Editing a nanobody against the flagellar protein FliT

Our target was the flagellar protein FliT from Betaproteobacteria, or possibly one domain of it.

Target sequence: MLLMPSQIELYQEMSSLSDDMVSAARARDWDRLIALEQAVVALRDALMQDCGSDLSGPELEGKARLIQRILDNDAEVRRHTEPRLEQLRQFLGGRPVERVCGI

Starting nanobody: QVQLQESGGGLVQAGGSLRLSCAASGHTAGIYAIGWFRQAPGKEREFVGAIRLRDGSTSYADSVKDRFTISRDNAKNTVYLEMNNLKPEDTAVYYCAALYNPNVPPDDPLNYAYWGQGTQVTVSS

Folding the sequences together gives this model.
């Protein structure tokens, strides 16, 4: 249980949460989906406050893949739900790349 | 795909002690707190206590205050629930759960994103 997460660790965790959001949406487990959404919002807030380490070239590519996976999962969740997950799309779509630490 | 696994449950006599473990695996870096809950048959899930992972601060339900202690081992990615002076009314399935949002009450199970499968604790007279 890491006390000082890096930018890439937070994106990895968001990607994992978004995978679980797809599973919850497909199962119509709305209480679980709401709890997972809260978790994604909390990680987004941590990313906006984090001035973490610089990312290497491979780490930047990894980050881009994680973001794409989160966006794909958001689209899949929306196929099953109302726009309750608009917070995730807004986080990814409205965030300038240079505002994320090290990028 | 955070996974939480409780262990250490079992049968213990009243007045005895037991230590439960909650091992976390997967991408756990963003977890704000680990909470412990319990559920006896036919009853609602009840908050037991929680630990904030950043500073180790704890909170407890009144029914277990001064008997139960929550601690952590960051190297093992594990949180513990030490239960002392156990009573028959402590008999329940005990769950650990992961809380990400620092701005919500830790005693509401609906705020927790991930749950372990539970471990049975039985306290006999």
């Amino acid at each position: 249980m890491l006390l000082m997460p890096s930018q890439i660790e937070l994106y990895q965790e968001m990607s994992s949460l978004s995978d679980d959001m797809v599973s919850a949406a497909r199962a119509r487990d709305w209480d679980r989906l709401i709890a997972l959404e809260q978790a994604v919002v909390a990680l987004r807030d941590a990313l906006m406050q984090d001035c973490g380490s610089d990312l290497s070239g491979p780490e930047l590519e990894g980050k881009a893949r994680l973001i794409q996976r989160i966006l794909d999962n958001d689209a899949e969740v929306r196929r099953h739900t109302e726009p309750r997950l608009e917070q995730l799309r807004q986080f990814l779509g409205g965030r300038p790349v240079e505002r994320v630490c090290g990028i | 795909q955070v996974q939480l696994q409780e262990s250490g449950g079992g049968l213990v006599q009243a007045g005895g002690s037991l230590r439960l473990s909650c091992a976390a695996s997967g991408h756990t870096a963003g977890i704000y707190a680990i909470g412990w809950f319990r559920q006896a048959p036919g009853k609602e899930r009840e908050f037991v206590g929680a630990i904030r992972l950043r500073d180790g601060s704890t909170s407890y339900a009144d029914s277990v205050k001064d008997r139960f202690t929550i601690s952590r081992d960051n190297a093992k990615n594990t949180v513990y629930l030490e239960m002392n002076n156990l009573k028959p009314e402590d008999t329940a399935v005990y769950y650990c759960a992961a809380l990400y949002n620092p701005n919500v009450p830790p005693d509401d199970p609906l705020n927790y994103a991930y749950w372990g499968q539970g471990t049975q604790v039985t306290v006999s007279s």

Every structure here was computed, and every gain, loss or tie in binding was predicted rather than measured.

The first variant carried p.Val104Arg, in CDR3, counting residues sequentially along the nanobody. In silico it tied with the parent, our name for the best design so far. Valine had only grazed the target's Gln38, and the longer arginine lay against it. That extra contact brought no predicted advantage, so the starting design remained the parent.

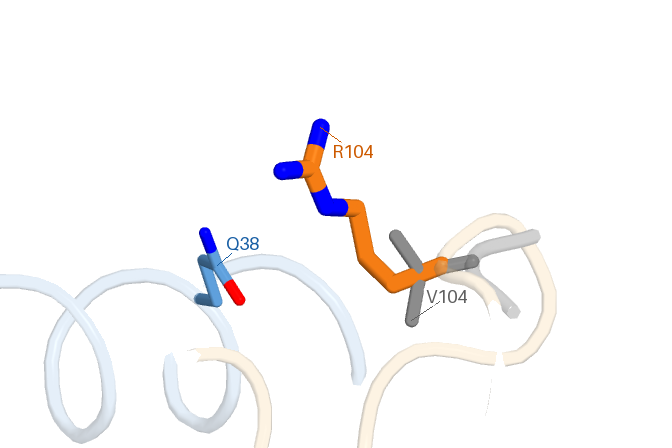
The edit p.Val104Arg beside target Gln38, with the old side chain in gray, the new one in orange and the target residue in blue. Dashes in these pictures mark polar contacts in a single prediction; some don't hold up in repeat predictions, and the text doesn't count them.

Next came p.Arg54Lys, in CDR2. By the model, this variant was about as likely to bind as the parent, and it was set aside. Arginine had no consistent partner on the target at this stage, and lysine just brushed the target's Leu2. Trading one long, positive side chain for another apparently mattered little.

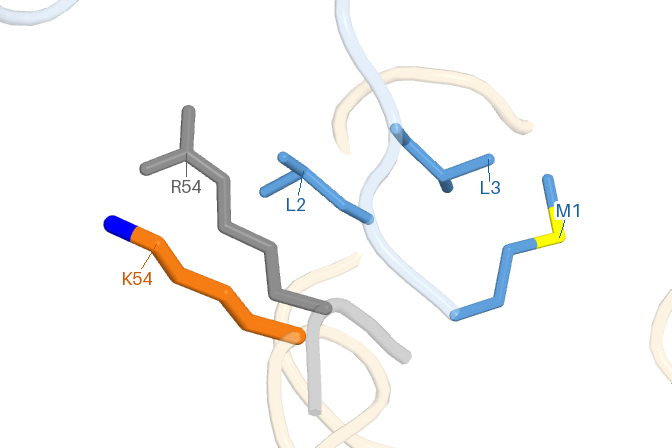
The edit p.Arg54Lys, with target Met1, Leu2 and Leu3.

Back in CDR3, p.Tyr100Phe underperformed in silico and was dropped. The binder's Tyr100 had formed a hydrogen bond to target Glu13 while resting against that residue and the target's Leu17, Ala39 and Leu43. Phenylalanine keeps the ring and lacks the hydroxyl, so we might infer that this partly greasy, partly charged site suited a ring with a polar tip. The variant had no reliable modelled pose, however, so its own contacts were unknown.

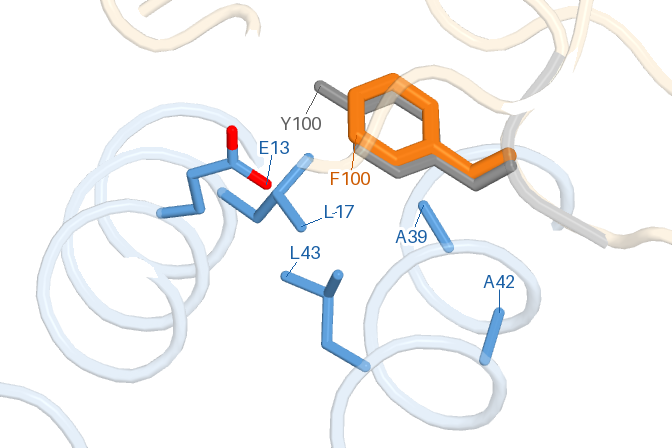
The edit p.Tyr100Phe among target Glu13, Leu17, Ala39, Ala42 and Leu43.

The same chemical change further along CDR3, p.Tyr112Phe, performed on a par with the parent in silico. Either ring made only glancing contact with target Ala35, which suggests that this hydroxyl had little to do at the interface. The tyrosine stayed.

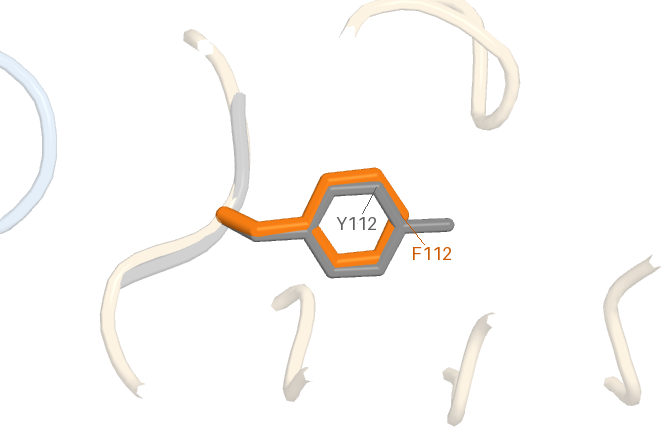
The edit p.Tyr112Phe, with no target residue near enough to be drawn.

With p.Leu110Gln, also in CDR3, the nanobody became less likely to bind, by the model. Leucine had leaned on target Asp31, whereas glutamine gave up that contact and only skimmed target Ala35. Lost packing was one possible reason, though a single substitution could not establish it. The parent kept its leucine.

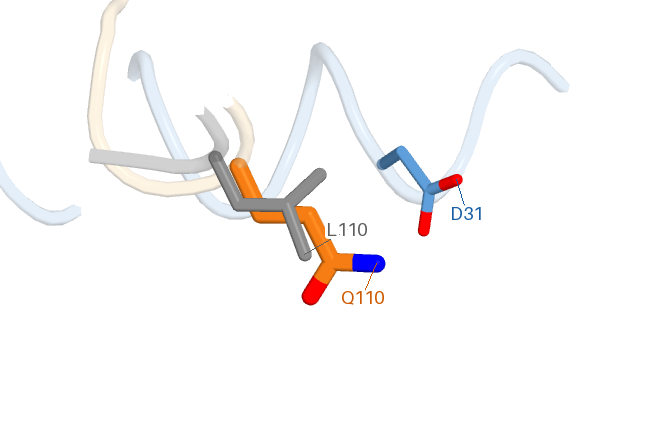
The edit p.Leu110Gln next to target Asp31.

Then came p.Tyr100His, which underperformed by a wide margin in silico and was discarded. The model could not place this variant with confidence. Histidine is smaller and more polar than tyrosine, and it plausibly could neither reach target Glu13 in the same way nor cover the nonpolar patch of target Leu17, Ala39 and Leu43.

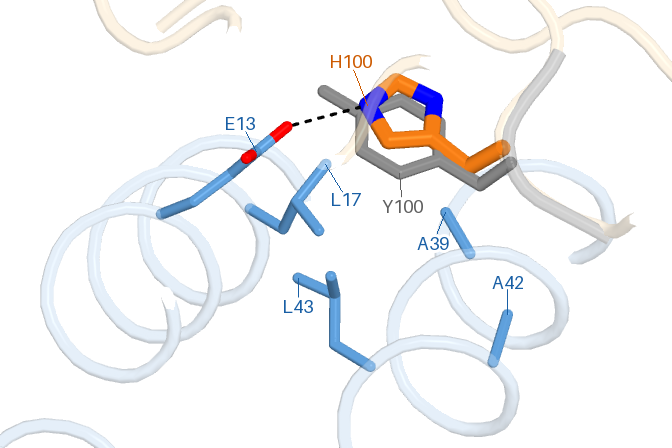
The edit p.Tyr100His, with target Glu13, Leu17, Ala39, Ala42 and Leu43.

Over in CDR1, p.Gly30Trp left the design less likely to bind, by the model, and was not kept. Glycine had used its backbone to form a hydrogen bond with target Glu13. No dependable pose emerged for tryptophan, so we can only suspect that the largest side chain was hard to accommodate where the loop ran close to the target.

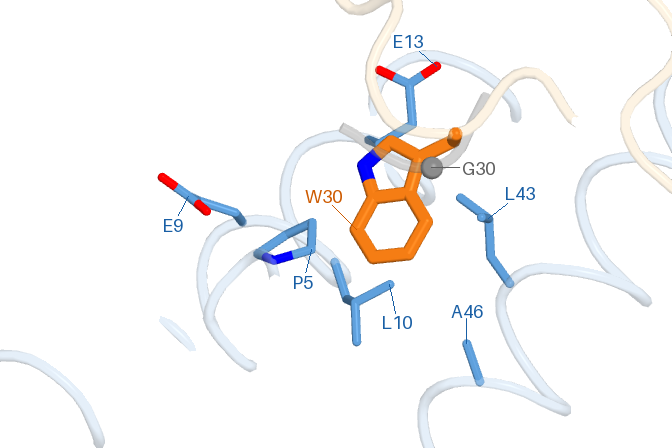
The edit p.Gly30Trp among target Pro5, Glu9, Leu10, Glu13, Leu43 and Ala46.

The CDR3 edit p.Tyr114Met matched the parent in silico. Tyrosine had lain against the target's Leu17, Asp20 and Leu36, with a hydrogen bond to Asp20. Methionine kept the packing with Leu17 and Asp20 only, while the binder's Val2 gained a backbone hydrogen bond to target Ser16. A flexible, nonpolar side chain seemed an adequate substitute, perhaps helped by that new bond, but the parent was unchanged.

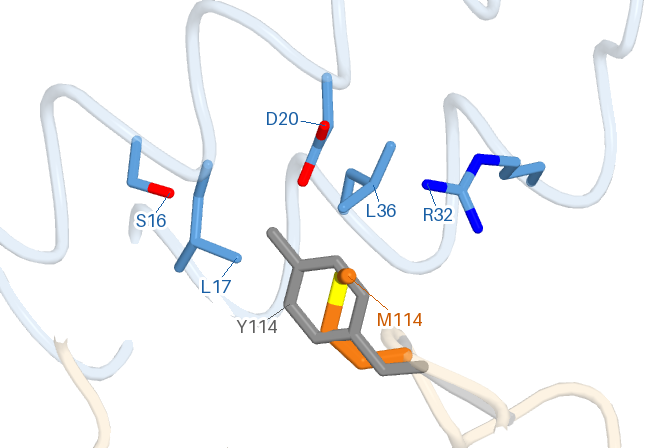
The edit p.Tyr114Met, with target Ser16, Leu17, Asp20, Arg32 and Leu36.

The CDR1 edit p.His27Leu outperformed in silico, and this variant became the parent. Both histidine and leucine sat against the target's Gln12 and Glu13. Elsewhere, the binder's Tyr100 actually lost its hydrogen bond and packing with target Glu13, so that bond was evidently not required in every design. Leucine may have suited the carbon stems of those polar target side chains, but the contacts alone did not explain the gain.

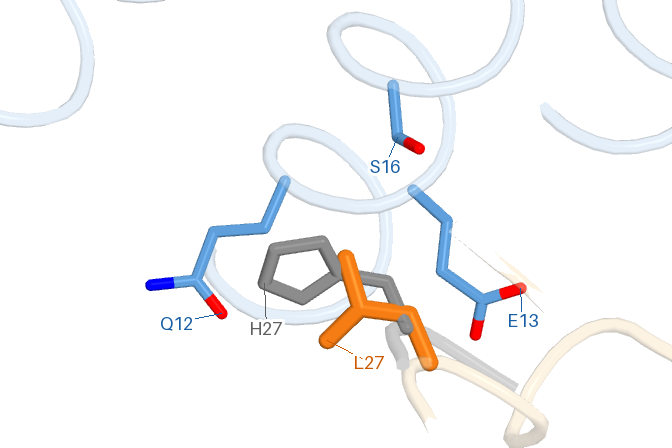
The edit p.His27Leu beside target Gln12, Glu13 and Ser16.

On that background, p.Asn111Thr in CDR3 made binding neither more nor less likely, by the model, and was left behind. Asparagine had formed a hydrogen bond to target Gln38, while threonine made only faint contact with target Ala35 and Gln38. An exposed hydrogen bond competes with water, which may be why this one could go at no apparent cost.

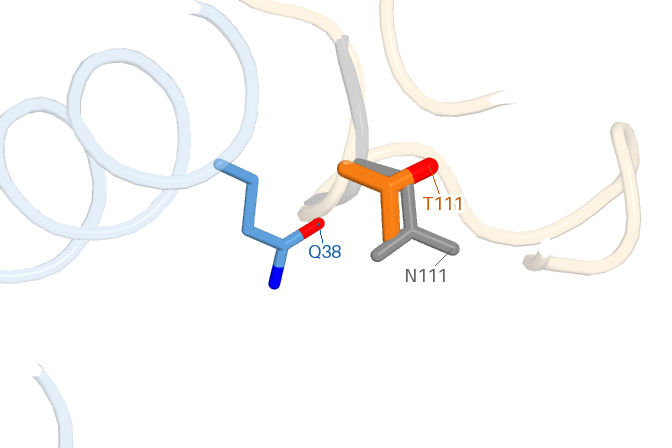
The edit p.Asn111Thr next to target Gln38.

The next variant combined p.Gly30Ser in CDR1 with p.Val104Leu in CDR3. It was more likely to bind, by the model, and both edits were carried forward. Serine preserved the backbone hydrogen bond to target Glu13, added another through its side chain, and met target Leu43. Leucine settled against target Gln38, which valine had hardly reached, while the binder's Tyr100 lost contact with target Leu17. A small hydrogen bond donor suits a glutamate, and a longer nonpolar side chain can close a gap, but we cannot credit either edit alone.

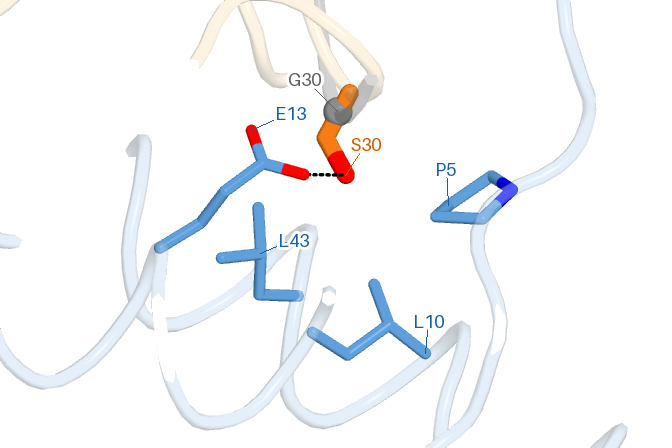
The edit p.Gly30Ser, with target Pro5, Leu10, Glu13 and Leu43.

Another CDR1 edit, p.Thr28Tyr, outperformed in silico and gave us a new parent. Threonine had only brushed target Met1 and Glu13, whereas tyrosine rested on Leu2, in the target's N-terminal loop. Notice that its neighbours changed partners too. The binder's Leu27 exchanged target Gln12 for Pro5 and Glu9, and the binder's Ala29 picked up target Leu2, while Ser30 beside it lost its hydrogen bonds to target Glu13. Nonpolar packing around the target's N-terminus seems to have outweighed those polar contacts.

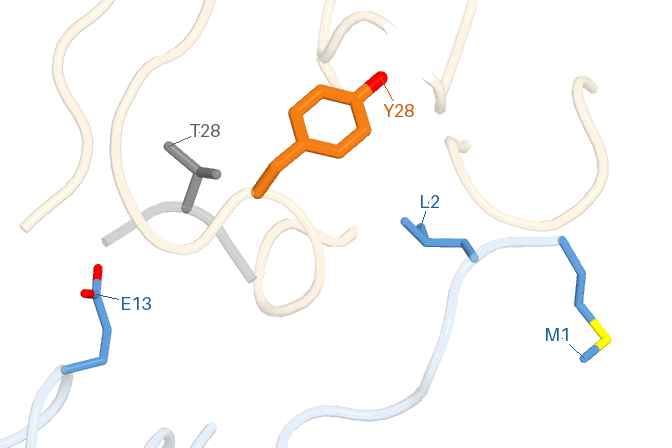
The edit p.Thr28Tyr beside target Met1, Leu2 and Glu13.

Together, p.Ser30Trp in CDR1 and p.Tyr114Arg in CDR3 made the nanobody far less likely to bind, by the model, and neither was kept. Where serine had made only light contact, tryptophan pressed against target Pro5, Leu10, Leu43 and Ala46. The binder's Val2 also gained contact with target Glu13, and its Leu27 with target Leu10. But the binder's Ala29 came away from target Pro5, and its Arg54 lost both the packing and the hydrogen bond to the backbone that it had by then made with target Leu2.

Meanwhile, the binder's Arg114 formed salt bridges with target Glu13 and Asp20 and a hydrogen bond to target Ser16. It kept the tyrosine's contact with target Leu17, lost target Leu36, and brought its positive charge near the target's Arg32. Either repulsion or a disturbed grip on the N-terminal loop could have done the damage, and this variant could not separate them.

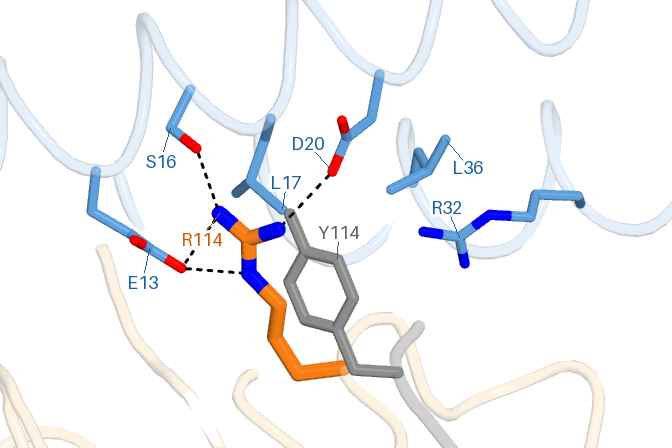
The edit p.Tyr114Arg among target Glu13, Ser16, Leu17, Asp20, Arg32 and Leu36.

In CDR3, p.Leu110Arg came out level with the parent in silico and was not adopted. You might have expected a salt bridge with target Asp31, but arginine only grazed that residue and target Ala35. It therefore gave up leucine's packing without the penalty seen for glutamine in an earlier parent, and the contacts did not explain the difference.

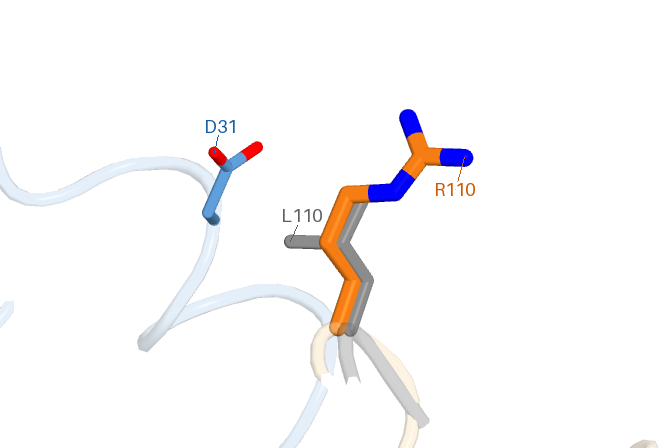
The edit p.Leu110Arg beside target Asp31.

A variant pairing p.Leu27Lys in CDR1 with p.Tyr112Leu in CDR3 underperformed heavily in silico, and the parent stood. Leu27 had lain against target Pro5, Glu9 and Glu13, while the binder's Tyr112 had scarcely met target Ala35. No trustworthy pose was obtained. Lysine may have spoiled the packing despite the nearby glutamates, or the lost ring may have helped shape CDR3, so the blame could not be assigned.

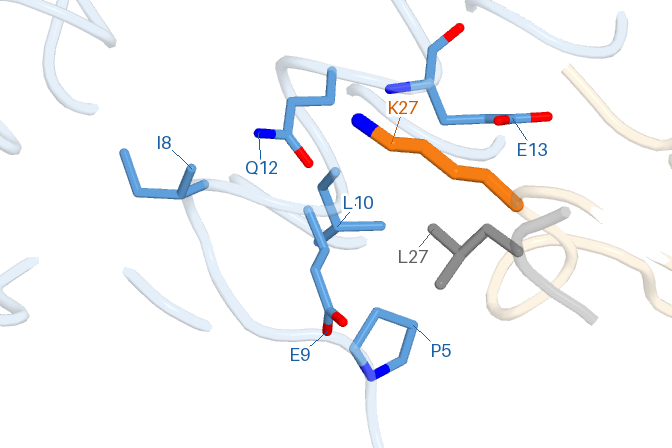
The edit p.Leu27Lys, with the variant laid onto the parent's pose near target Pro5, Ile8, Glu9, Leu10, Gln12 and Glu13.

The single CDR1 edit p.Ser30Tyr made binding much less likely, by the model, and was rejected. Serine had lightly touched target Pro5, Glu13 and Leu43, and tyrosine made fuller contact with target Pro5, Leu10 and Leu43. Yet the binder's Ala29 and Arg54 both let go of target Leu2, including the hydrogen bond to its backbone. Taken with the tryptophan variants, this suggests that a bulky ring here made its own contacts at the expense of more useful ones nearby.

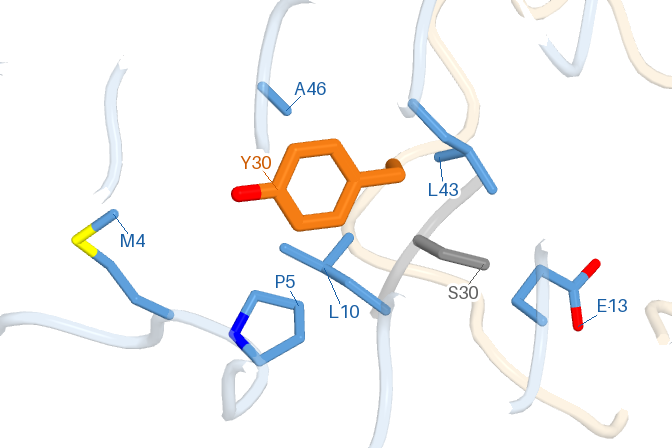
The edit p.Ser30Tyr among target Met4, Pro5, Leu10, Glu13, Leu43 and Ala46.

With p.Tyr100Arg in CDR3, the design greatly underperformed in silico, and tyrosine was retained. In this parent, Tyr100 again had a hydrogen bond to target Glu13 and rested on target Ala39. Arginine could in principle pair with that glutamate, but the model found no convincing pose. Opposite charge was apparently no substitute for tyrosine's shape and chemistry.

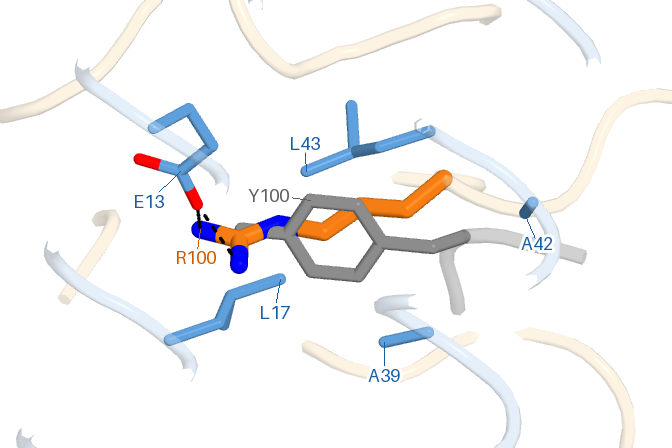
The edit p.Tyr100Arg, with target Glu13, Leu17, Ala39, Ala42 and Leu43.

In the same loop, p.Leu110Tyr left the nanobody about as likely to bind as before, by the model, so leucine remained. Tyrosine lay against target Asp31 just as leucine had, and its larger ring and hydroxyl found no additional partner.

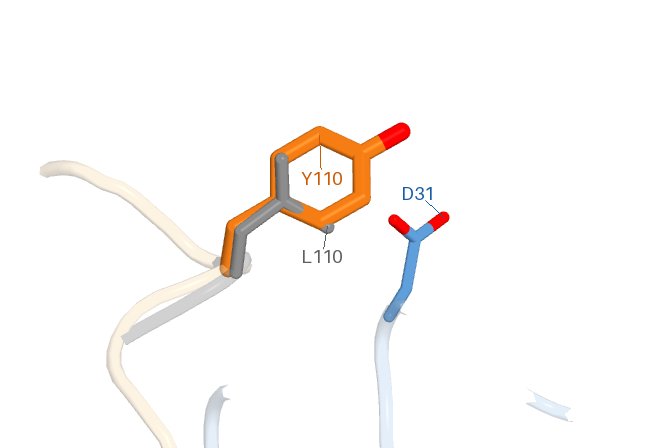
The edit p.Leu110Tyr next to target Asp31.

In CDR1, p.Tyr28Arg underperformed in silico and was not carried forward. The ring's contact with target Leu2 gave way to a slight touch on target Glu13. The binder's Leu27 lost target Pro5 and Glu9, and its Ala29 lost target Leu2. In exchange, the binder's Gln1 formed a hydrogen bond to target Asp20, and its Ser30 regained a hydrogen bond to target Glu13 and packing with target Leu43. This largely reversed the rearrangement seen with p.Thr28Tyr, again suggesting that the N-terminal packing was worth more.

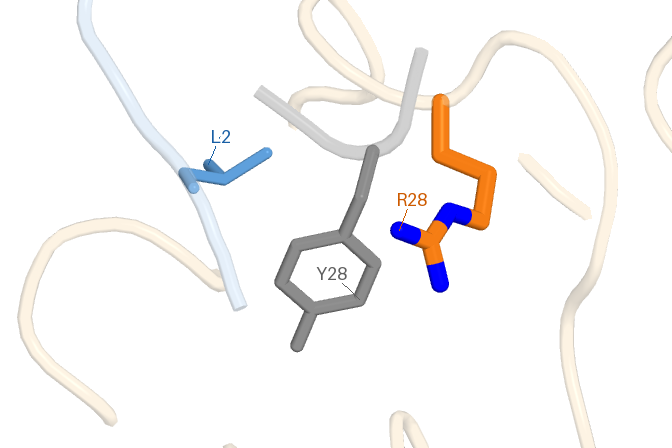
The edit p.Tyr28Arg beside target Leu2.

The best design overall thus carried p.His27Leu, p.Thr28Tyr, p.Gly30Ser and p.Val104Leu. It far outperformed the starting nanobody in silico, and its interface was predicted with confidence.

Final nanobody: QVQLQESGGGLVQAGGSLRLSCAASGLYASIYAIGWFRQAPGKEREFVGAIRLRDGSTSYADSVKDRFTISRDNAKNTVYLEMNNLKPEDTAVYYCAALYNPNLPPDDPLNYAYWGQGTQVTVSS

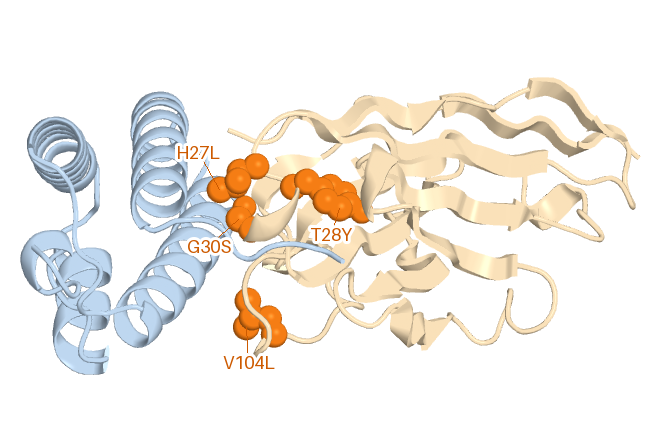
The whole final complex, with the target in pale blue, the binder in pale orange and the side chains that differ from the start as orange spheres.

So what did FliT want from a binder? In CDR1, the predictions favored leucine at 27, against target Pro5, Glu9 and Glu13, and tyrosine at 28, joining the binder's Ala29, Arg54 and Asn74 around target Leu2. They also favored a small residue at 30, although serine's benefit was seen only together with leucine at 104, which rested on target Gln38.

In CDR3, they favored tyrosine at 100, facing target Glu13 and Ala39, over every replacement tried. Position 114, against target Leu17 and Asp20, accepted tyrosine or methionine, and position 110, near target Asp31, accepted leucine, tyrosine or arginine. The binder's Gln1, Asn101 and Ala113 supplied further hydrogen bonds but were never varied.

The predictions argued against bulky rings at 30, glutamine at 110, and arginine at 28 or 100. Although this face of the target carried several acidic residues, no variant that added a positive charge came out ahead. What the model favored was close, largely nonpolar packing around the target's N-terminal loop, with the binder's Tyr100 kept against the helices.